# A nanobody against a Frankiaceae STAS protein

The starting design is a 126-residue nanobody (VHH) that has no reliably modelled position on its target, a sulfate transporter/antisigma-factor antagonist STAS protein from Frankiaceae. All structures and binding changes described here come from computer prediction, and none has been measured in the laboratory.

Target sequence: MQVQAGQLRMSVTQSEREVIIILDGELDTRGRLRFRQQIHELLGRGGTDVVVDVGGLSAIDIAGMAALLRADLLLRGVHSTVRIRGASPAFMALLRSTGLTGRLHVEPGSRRPATGTPRATATSSAR

Starting nanobody: EVQLQASGGGLVQAGGSLRLSCAASGRTFRIYAMAWFRQAPGKEREFVTAIRWRDGSTSYTDSVKGRFTISRDNAKNTVYLEMNSLKPEDTAVYYCATEELFDGFDPANSGFYEYWGQGTQVTVSS

The predicted pose of the binder on its target:
Amino acid sequence: MQVQAGQLRMSVTQSEREVIIILDGELDTRGRLRFRQQIHELLGRGGTDVVVDVGGLSAIDIAGMAALLRADLLLRGVHSTVRIRGASPAFMALLRSTGLTGRLHVEPGSRRPATGTPRATATSSAR
Amino acid sequence: EVQLQASGGGLVQAGGSLRLSCAASGRTFRIYAMAWFRQAPGKEREFVTAIRWRDGSTSYTDSVKGRFTISRDNAKNTVYLEMNSLKPEDTAVYYCATEELFDGFDPANSGFYEYWGQGTQVTVSS
Repeated sequence: MQVQAGQLRMSVTQSEREVIIILDGELDTRGRLRFRQQIHELLGRGGTDVVVDVGGLSAIDIAGMAALLRADLLLRGVHSTVRIRGASPAFMALLRSTGLTGRLHVEPGSRRPATGTPRATATSSAR
Repeated sequence: EVQLQASGGGLVQAGGSLRLSCAASGRTFRIYAMAWFRQAPGKEREFVTAIRWRDGSTSYTDSVKGRFTISRDNAKNTVYLEMNSLKPEDTAVYYCATEELFDGFDPANSGFYEYWGQGTQVTVSS
């Protein structure tokens, strides 16, 4: 039985230049399996730009962050680039607290301040 | 796909010793870290120890320091856990886990590890 609302949903849009993976809901221990399966499908294609849009995430934890980094490393091995789009302040805070700043390519996003954070994880901060 | 097979558990008297092993099989892969976690009945899974493949560095939860030793065999893609001076509170299912791609997160965080074994039971009688 699912304990949390907002289970991960993904949609994939492909163009001749890039693949955009749009994530909605929660990227956590459970959600990372579905995300991993999508990444493995892309490994077979190789040589394409990948954008992971995290703007619809309501929650992300250490497992989710690890899944994004793992995707970046795997795709880089088949000459794909990975960019993170739509990162929230909470996403950026988790990235910093895990020591991963600079290891993921995070696009400069919308500058509109978020008034709330995604659902809290153990590392969430109000500051 | 990586499969992890943990073995070596059993029943032992307090003060005794056991050696666990965890062998990785399946496709060819690069191991960055392997770890042992344990879960006692009615308790949450907890970190026991980890070893980084690149430099062999290890970390241990405080309750097992000096009694448990993790080691590896790179040629066999296998990690070992030597458990000495066992106590009844060490009774748990011991799970091994591995990370193949990066050594980025705190090795004590279970979210770091991509693949998990089915576990092996260790029972320490008083």

Residues are numbered sequentially along each chain, not by an antibody scheme. Each candidate is built from and compared with the best design so far, called the template. The edits lie in CDR3, the nanobody's third binding loop.

## 1. p.Leu101Val and p.Glu114Asp

The reading for p.Leu101Val with p.Glu114Asp is a predicted loss in affinity. Both edits shorten a side chain while keeping its character, hydrophobic at 101 and acidic at 114. Neither design docks convincingly, so contacts cannot explain the difference. The starting design remains the template.

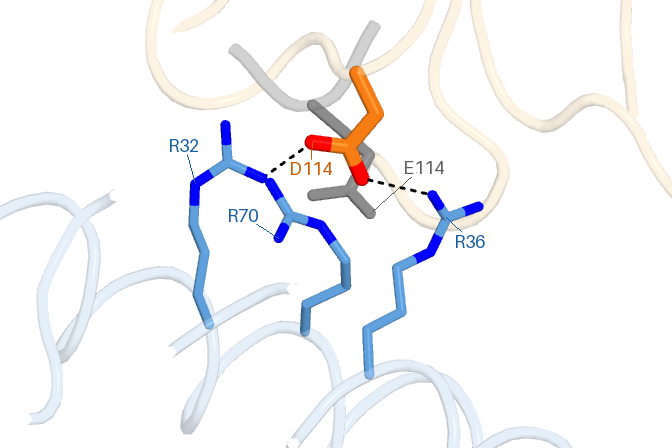
The binder's p.Glu114Asp edit is shown with target Arg32, Arg36 and Arg70, with the old side chain gray, the new one orange and target residues blue. Each close-up shows one of several predicted models, with close polar atoms joined by dashes; the text goes by what most predictions agree on, which may be fewer bonds.

## 2. p.Phe102Leu

For the p.Phe102Leu candidate, binding is predicted to improve. A defined pose emerges, with the binder's Leu102 resting against Ala66, Leu69 and Arg70 on a target helix. Leucine keeps the hydrophobic character of phenylalanine, and its smaller, branched shape may fit this surface better than a flat ring. The edit is carried forward.

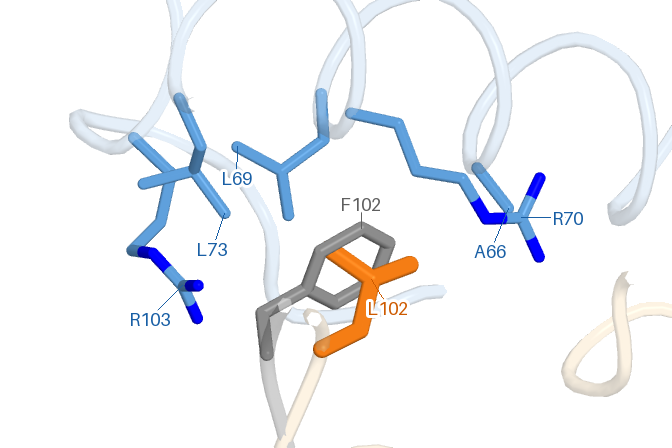
The p.Phe102Leu edit is shown with target Ala66, Leu69, Arg70, Leu73 and Arg103.

## 3. p.Leu101Val and p.Asn109Ile

Once p.Leu101Val and p.Asn109Ile are in the sequence, predicted affinity is higher. The binder's Val101 keeps leucine's contacts with target Arg70 and Leu74 and adds Leu73. Its Ile109 lies against target Ile62, as asparagine does in the template, but offers a hydrocarbon surface in place of a polar amide. Either change could improve hydrophobic packing, and their contributions cannot be separated. Both enter the template.

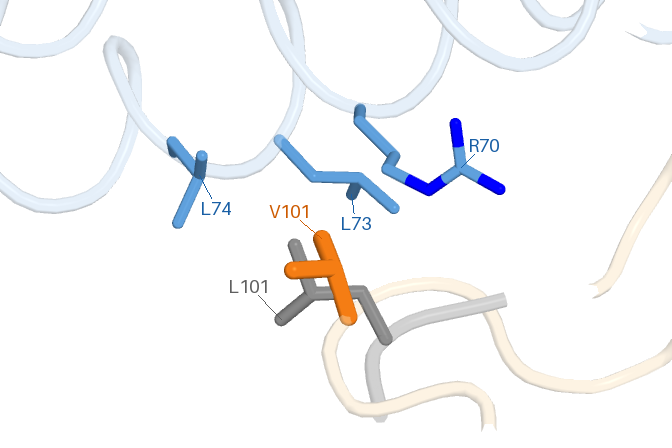
The p.Leu101Val edit is shown with target Arg70, Leu73 and Leu74.

## 4. p.Tyr113Ala and p.Tyr115Ser

Combining p.Tyr113Ala and p.Tyr115Ser gives a large predicted loss of affinity. In the template, the binder's Tyr115 lies against target Arg36, while Tyr113 only grazes target Arg32 and Arg70. With both rings removed, no dependable pose remains. Aromatic rings pair well with arginine and can also support a loop's shape, so either role may be lost. The edits are dropped.

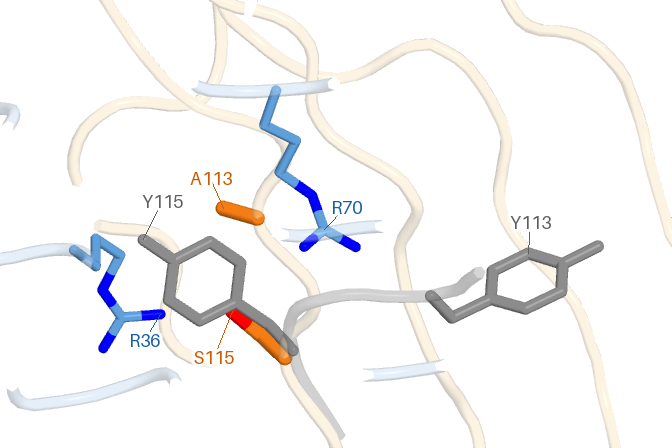
The p.Tyr113Ala and p.Tyr115Ser edits are overlaid on the template's pose, with target Arg36 and Arg70.

## 5. p.Glu100Gly

Carrying p.Glu100Gly, the modelled complex appears more stable than the template's. Neither glutamate nor glycine at binder position 100 makes a lasting contact with the target, so the contacts do not account for the gain. Glycine removes a charge and allows more backbone conformations, which might help the neighboring Val101 and Leu102 settle into place. The template now includes Gly100.

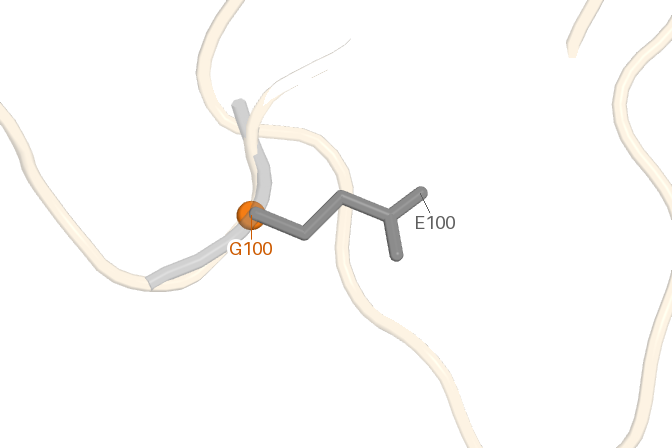
The p.Glu100Gly edit is shown, with no target residue near enough to draw.

## 6. p.Leu102Arg and p.Tyr113Trp

The reading for p.Leu102Arg with p.Tyr113Trp is a steep fall in predicted affinity. The candidate has no well-defined pose. Arginine puts a positive charge where the binder's leucine meets target Ala66, Leu69 and Arg70, a patch that is hydrophobic and already carries a positive group. That mismatch is a plausible cause, but the larger ring at the lightly contacting position 113 may also interfere. Neither edit is kept.

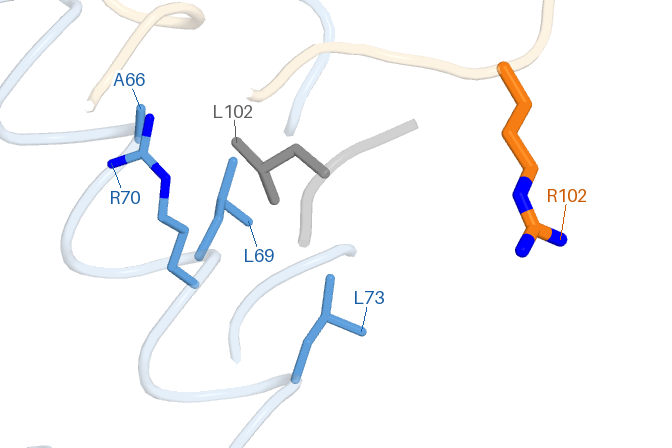
The p.Leu102Arg edit is overlaid on the template's pose, with target Ala66, Leu69, Arg70 and Leu73.

## 7. p.Gly111Leu

For the p.Gly111Leu candidate, predicted binding deteriorates sharply. The binder's Gly111 brushes target Ile62, Ala63, Ala66 and Arg70, and with leucine there the nanobody no longer finds a reliable position. The loop probably passes too close to the helix to admit a large side chain, or needs a backbone shape that glycine permits. A light contact, then, need not mean there is room to fill. Glycine stays.

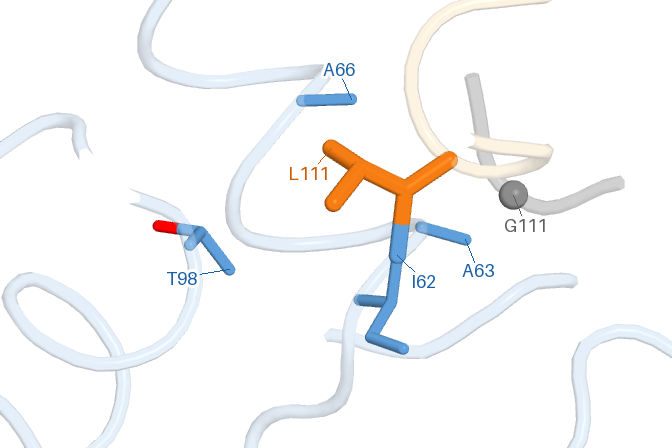
The p.Gly111Leu edit is shown with target Ile62, Ala63, Ala66 and Thr98.

## 8. p.Glu99Pro and p.Tyr113Glu

Once p.Glu99Pro and p.Tyr113Glu are in the sequence, predicted affinity is far lower. In the template, the binder's Glu99 lies against target Arg70 and forms a salt bridge with it. Proline removes that charge and constrains the backbone, while the second edit trades a ring for an acid near target Arg32 and Arg70. The new acid evidently does not rescue the pose, which becomes uncertain. The template is unchanged.

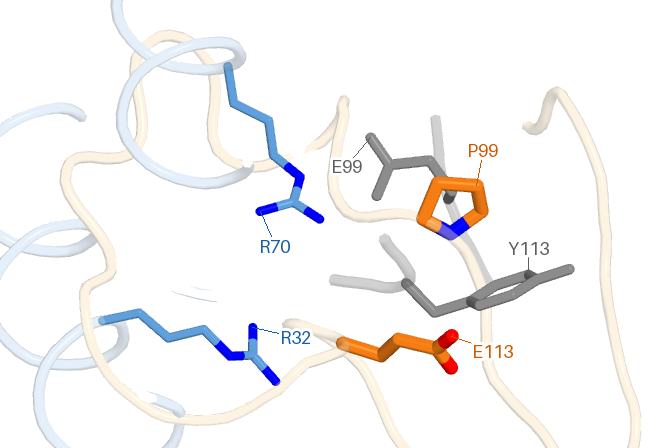
The p.Glu99Pro and p.Tyr113Glu edits are overlaid on the template's pose, with target Arg32 and Arg70.

## 9. p.Asp103Ser

The p.Asp103Ser candidate has about the same predicted affinity as the template. The binder's Asp103 has no consistent partner, and serine makes only a glancing contact with the target's Arg103. The pose shifts, however. Binder Phe112 gains packing against target Met65, while binder Glu114 loses its backbone hydrogen bond to Arg32 and its packing against Arg36. These changes may roughly cancel, and the edit is not adopted.

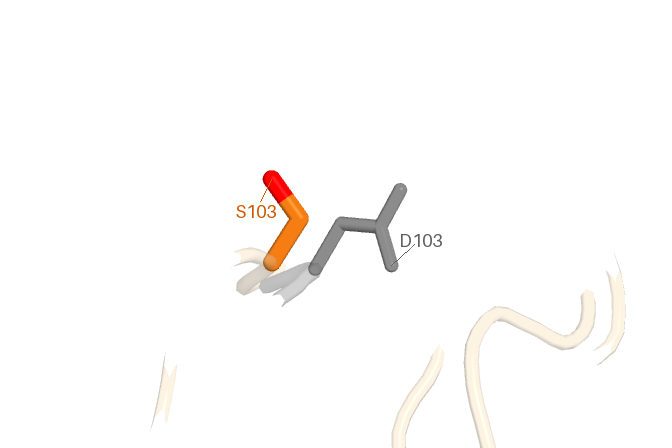
The p.Asp103Ser edit is shown, with no target residue close enough to appear.

## 10. p.Glu99Tyr

Carrying p.Glu99Tyr, the modelled complex appears much less stable than the template's. The binder's salt bridge from position 99 to target Arg70 is no longer possible, and no clear pose survives. Tyrosine can stack against arginine, but it is bulky and uncharged. Because this edit stands alone, it suggests that the acid at 99 matters in its own right. Glu99 is retained.

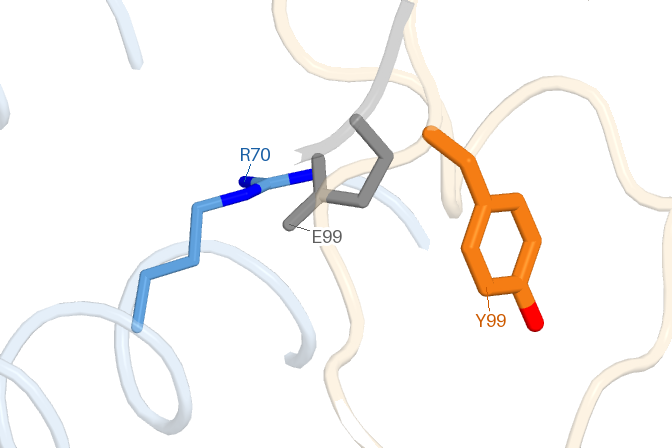
The p.Glu99Tyr edit is overlaid on the template's pose, with target Arg70.

## 11. p.Asp106Asn and p.Phe112Trp

The reading for p.Asp106Asn with p.Phe112Trp is a predicted gain in affinity. The binder's Trp112 preserves phenylalanine's packing on target Ile62 and Ala66 and its backbone hydrogen bond to Arg70, and also reaches Thr98 and the loop residue Leu100. Binder position 106 makes no persistent contact before or after, and Glu114 gives up its backbone hydrogen bond to target Arg32.

The broader ring plausibly covers more hydrophobic surface, although removing the charge at 106 could also contribute. Both edits are carried forward.

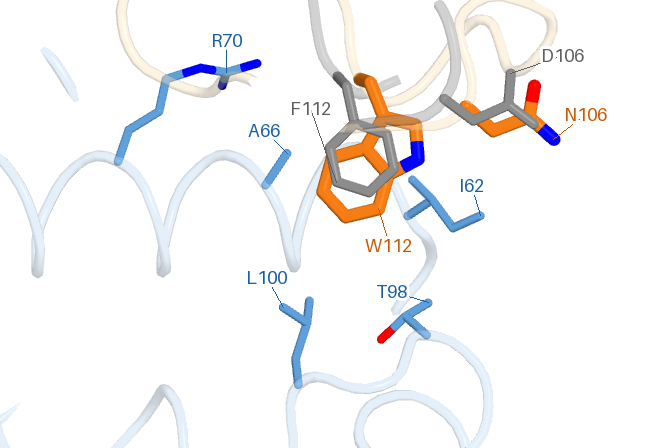
The p.Phe112Trp and p.Asp106Asn edits are shown with target Ile62, Ala66, Arg70, Thr98 and Leu100.

## 12. p.Leu102Lys and p.Tyr113Phe

For the candidate with p.Leu102Lys and p.Tyr113Phe, predicted binding weakens greatly. Its docking is unresolved. Lysine, like arginine in candidate 6, brings a positive charge to the patch formed by target Ala66, Leu69 and Arg70. Binder position 113, which now just skims Arg70, loses only a hydroxyl. The charge is the likelier cause, though both candidates also alter Tyr113. The edits are discarded.

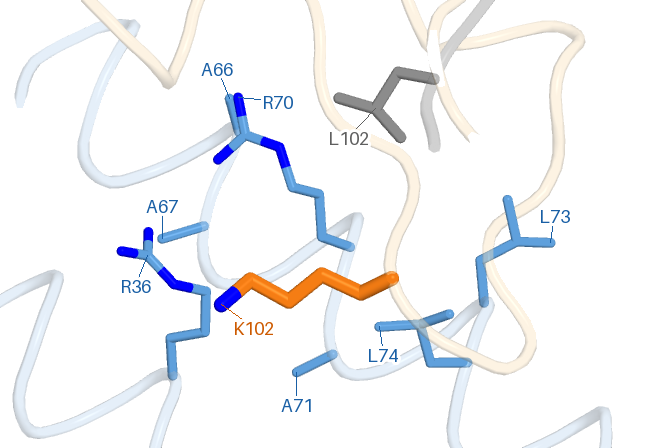
The p.Leu102Lys edit is overlaid on the template's pose, with target Arg36, Ala66, Ala67, Arg70, Ala71, Leu73 and Leu74.

## 13. p.Asp103Ser

Once p.Asp103Ser is in the current template, predicted affinity is much lower. As in candidate 9, a binder aspartate with no stable contact becomes a serine that grazes the target's Arg103, so these contacts do not explain the drop. The template has since acquired Asn106 and Trp112, which shows that an edit's effect can depend on the surrounding sequence. Asp103 stays.

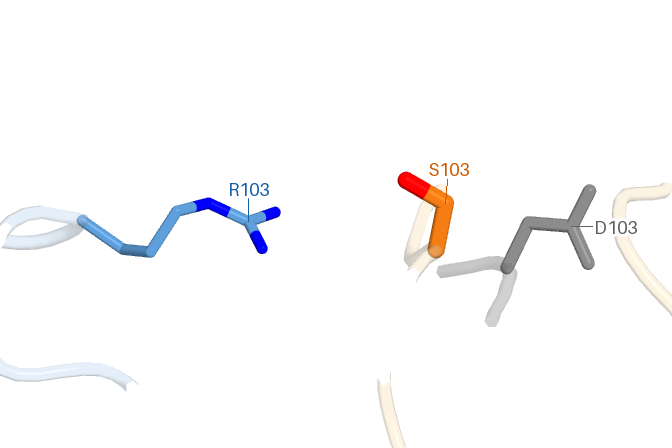
The p.Asp103Ser edit is shown with the target's Arg103.

## 14. p.Glu99Ile

The p.Glu99Ile candidate shows a large predicted loss of affinity. Isoleucine offers a hydrophobic surface but cannot replace the binder's salt bridge to target Arg70, and the pose again becomes unreliable. Proline, tyrosine and isoleucine differ widely in shape, yet all lack the negative charge, which points to charge pairing as the requirement here. The template keeps Glu99.

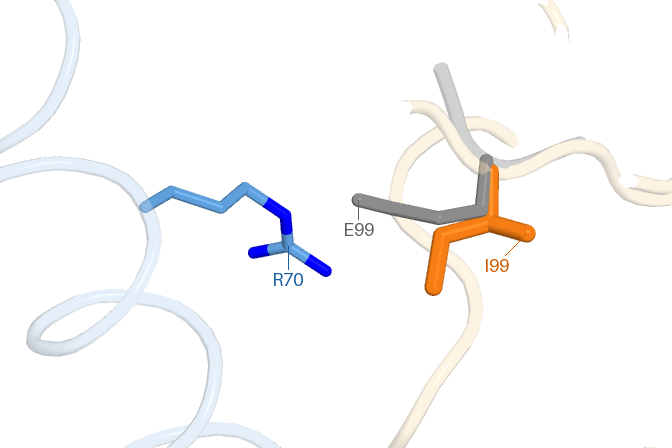
The p.Glu99Ile edit is overlaid on the template's pose, with target Arg70.

## 15. p.Ile109Thr and p.Gly111Arg

Carrying p.Ile109Thr and p.Gly111Arg, the modelled complex appears far less stable than the template's. No convincing pose is found. Threonine offers target Ile62 a smaller, more polar partner, while arginine adds bulk and charge where the binder's glycine skirts Ile62, Ala63, Ala66 and Arg70. Crowding at 111 would agree with candidate 7, though the edit at 109 may share responsibility. Neither is kept.

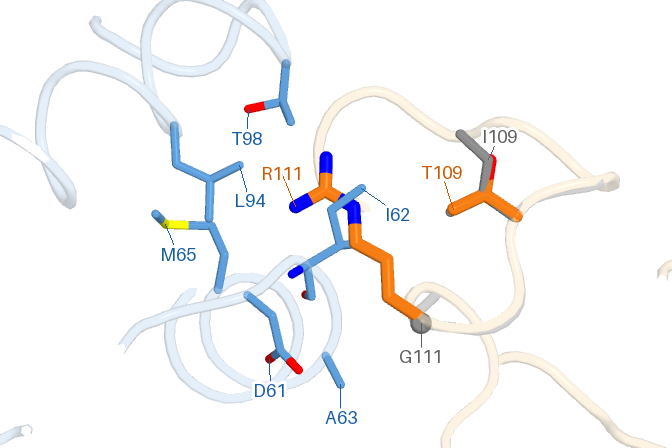
The p.Gly111Arg and p.Ile109Thr edits are overlaid on the template's pose, with target Asp61, Ile62, Ala63, Met65, Leu94 and Thr98.

## 16. p.Leu102Tyr

The reading for p.Leu102Tyr is a predicted loss in affinity. The nanobody still docks, but its Tyr102 lies against target Leu69 and Leu73, giving up leucine's contacts with Ala66 and Arg70. The longer, rigid side chain seems to sit farther along the helix and fit it less well. Leucine remains in the template.

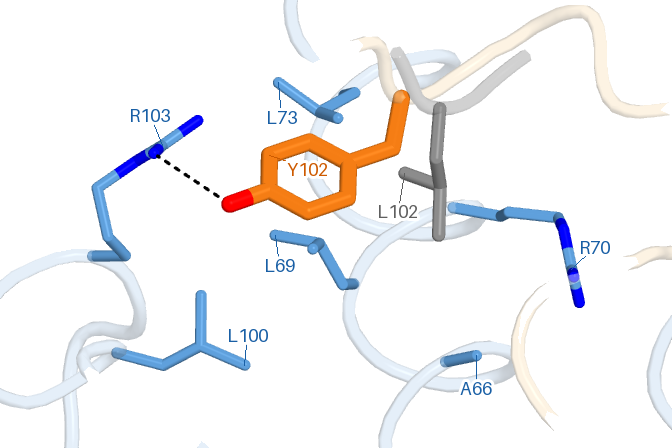
The p.Leu102Tyr edit is shown with target Ala66, Leu69, Arg70, Leu73, Leu100 and Arg103.

## 17. p.Leu102Phe and p.Trp112Phe

For the candidate with p.Leu102Phe and p.Trp112Phe, binding is predicted to deteriorate. The binder's Phe102 keeps target Ala66, Leu69 and Arg70 and adds Leu73. Its Phe112 retains Ile62, Thr98, Leu100 and the backbone hydrogen bond to Arg70, but loses Ala66. The result agrees with the earlier preference for leucine at 102, although the smaller ring at 112 may also matter. Touching an additional residue does not guarantee a better fit. Both reversions are set aside.

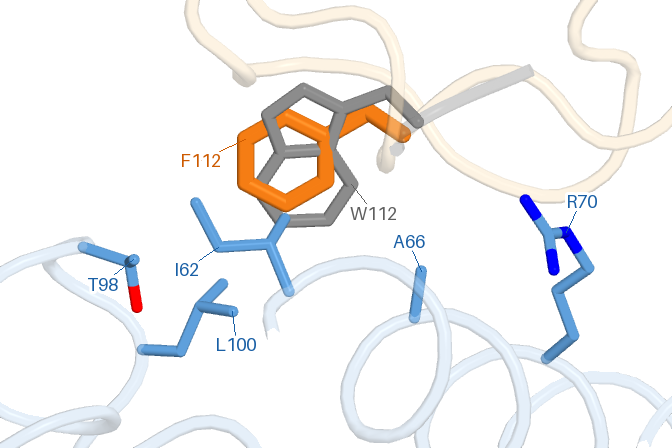
The p.Trp112Phe edit is shown with target Ile62, Ala66, Arg70, Thr98 and Leu100.

## The resulting design and what the target favors

Candidate 11 is the best design overall, with a confidently modelled interface and far better predicted binding than the start. It carries p.Glu100Gly, p.Leu101Val, p.Phe102Leu, p.Asp106Asn, p.Asn109Ile and p.Phe112Trp.

Final nanobody: EVQLQASGGGLVQAGGSLRLSCAASGRTFRIYAMAWFRQAPGKEREFVTAIRWRDGSTSYTDSVKGRFTISRDNAKNTVYLEMNSLKPEDTAVYYCATEGVLDGFNPAISGWYEYWGQGTQVTVSS

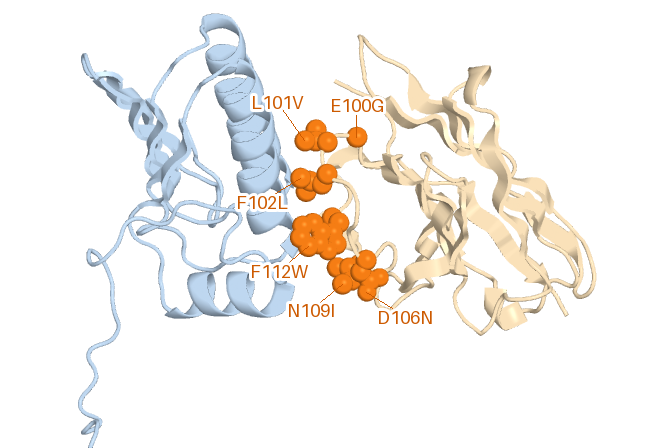
The final complex is shown with the target pale blue, the binder pale orange and side chains that differ from the start as orange spheres.

The predictions favor a binder that covers the target's hydrophobic helical surface while pairing acids with its arginines. Binder Val101 meets target Arg70, Leu73 and Leu74; Leu102 meets Ala66, Leu69 and Arg70; and Ile109 meets Ile62. Alongside these aliphatic side chains, the large ring of Trp112 spans target Ile62, Ala66, Thr98 and Leu100, while its backbone hydrogen-bonds to Arg70.

Target Arg70 also forms salt bridges with binder Glu99 and Glu114. Target Arg36 pairs with Glu114 and the framework residue Glu1, and both packs against and hydrogen-bonds to Tyr115. Of these binder residues, Glu99 has the clearest support from single edits.

The predictions also favor glycine at binder positions 100 and 111 and aspartate at 103, although none makes a substantial contact. They argue against removing the acid at 99, adding bulk at 111, or putting an aromatic ring at 102. On the weaker evidence of paired edits, they also disfavor a positive charge at 102 and the removal of both tyrosines at 113 and 115.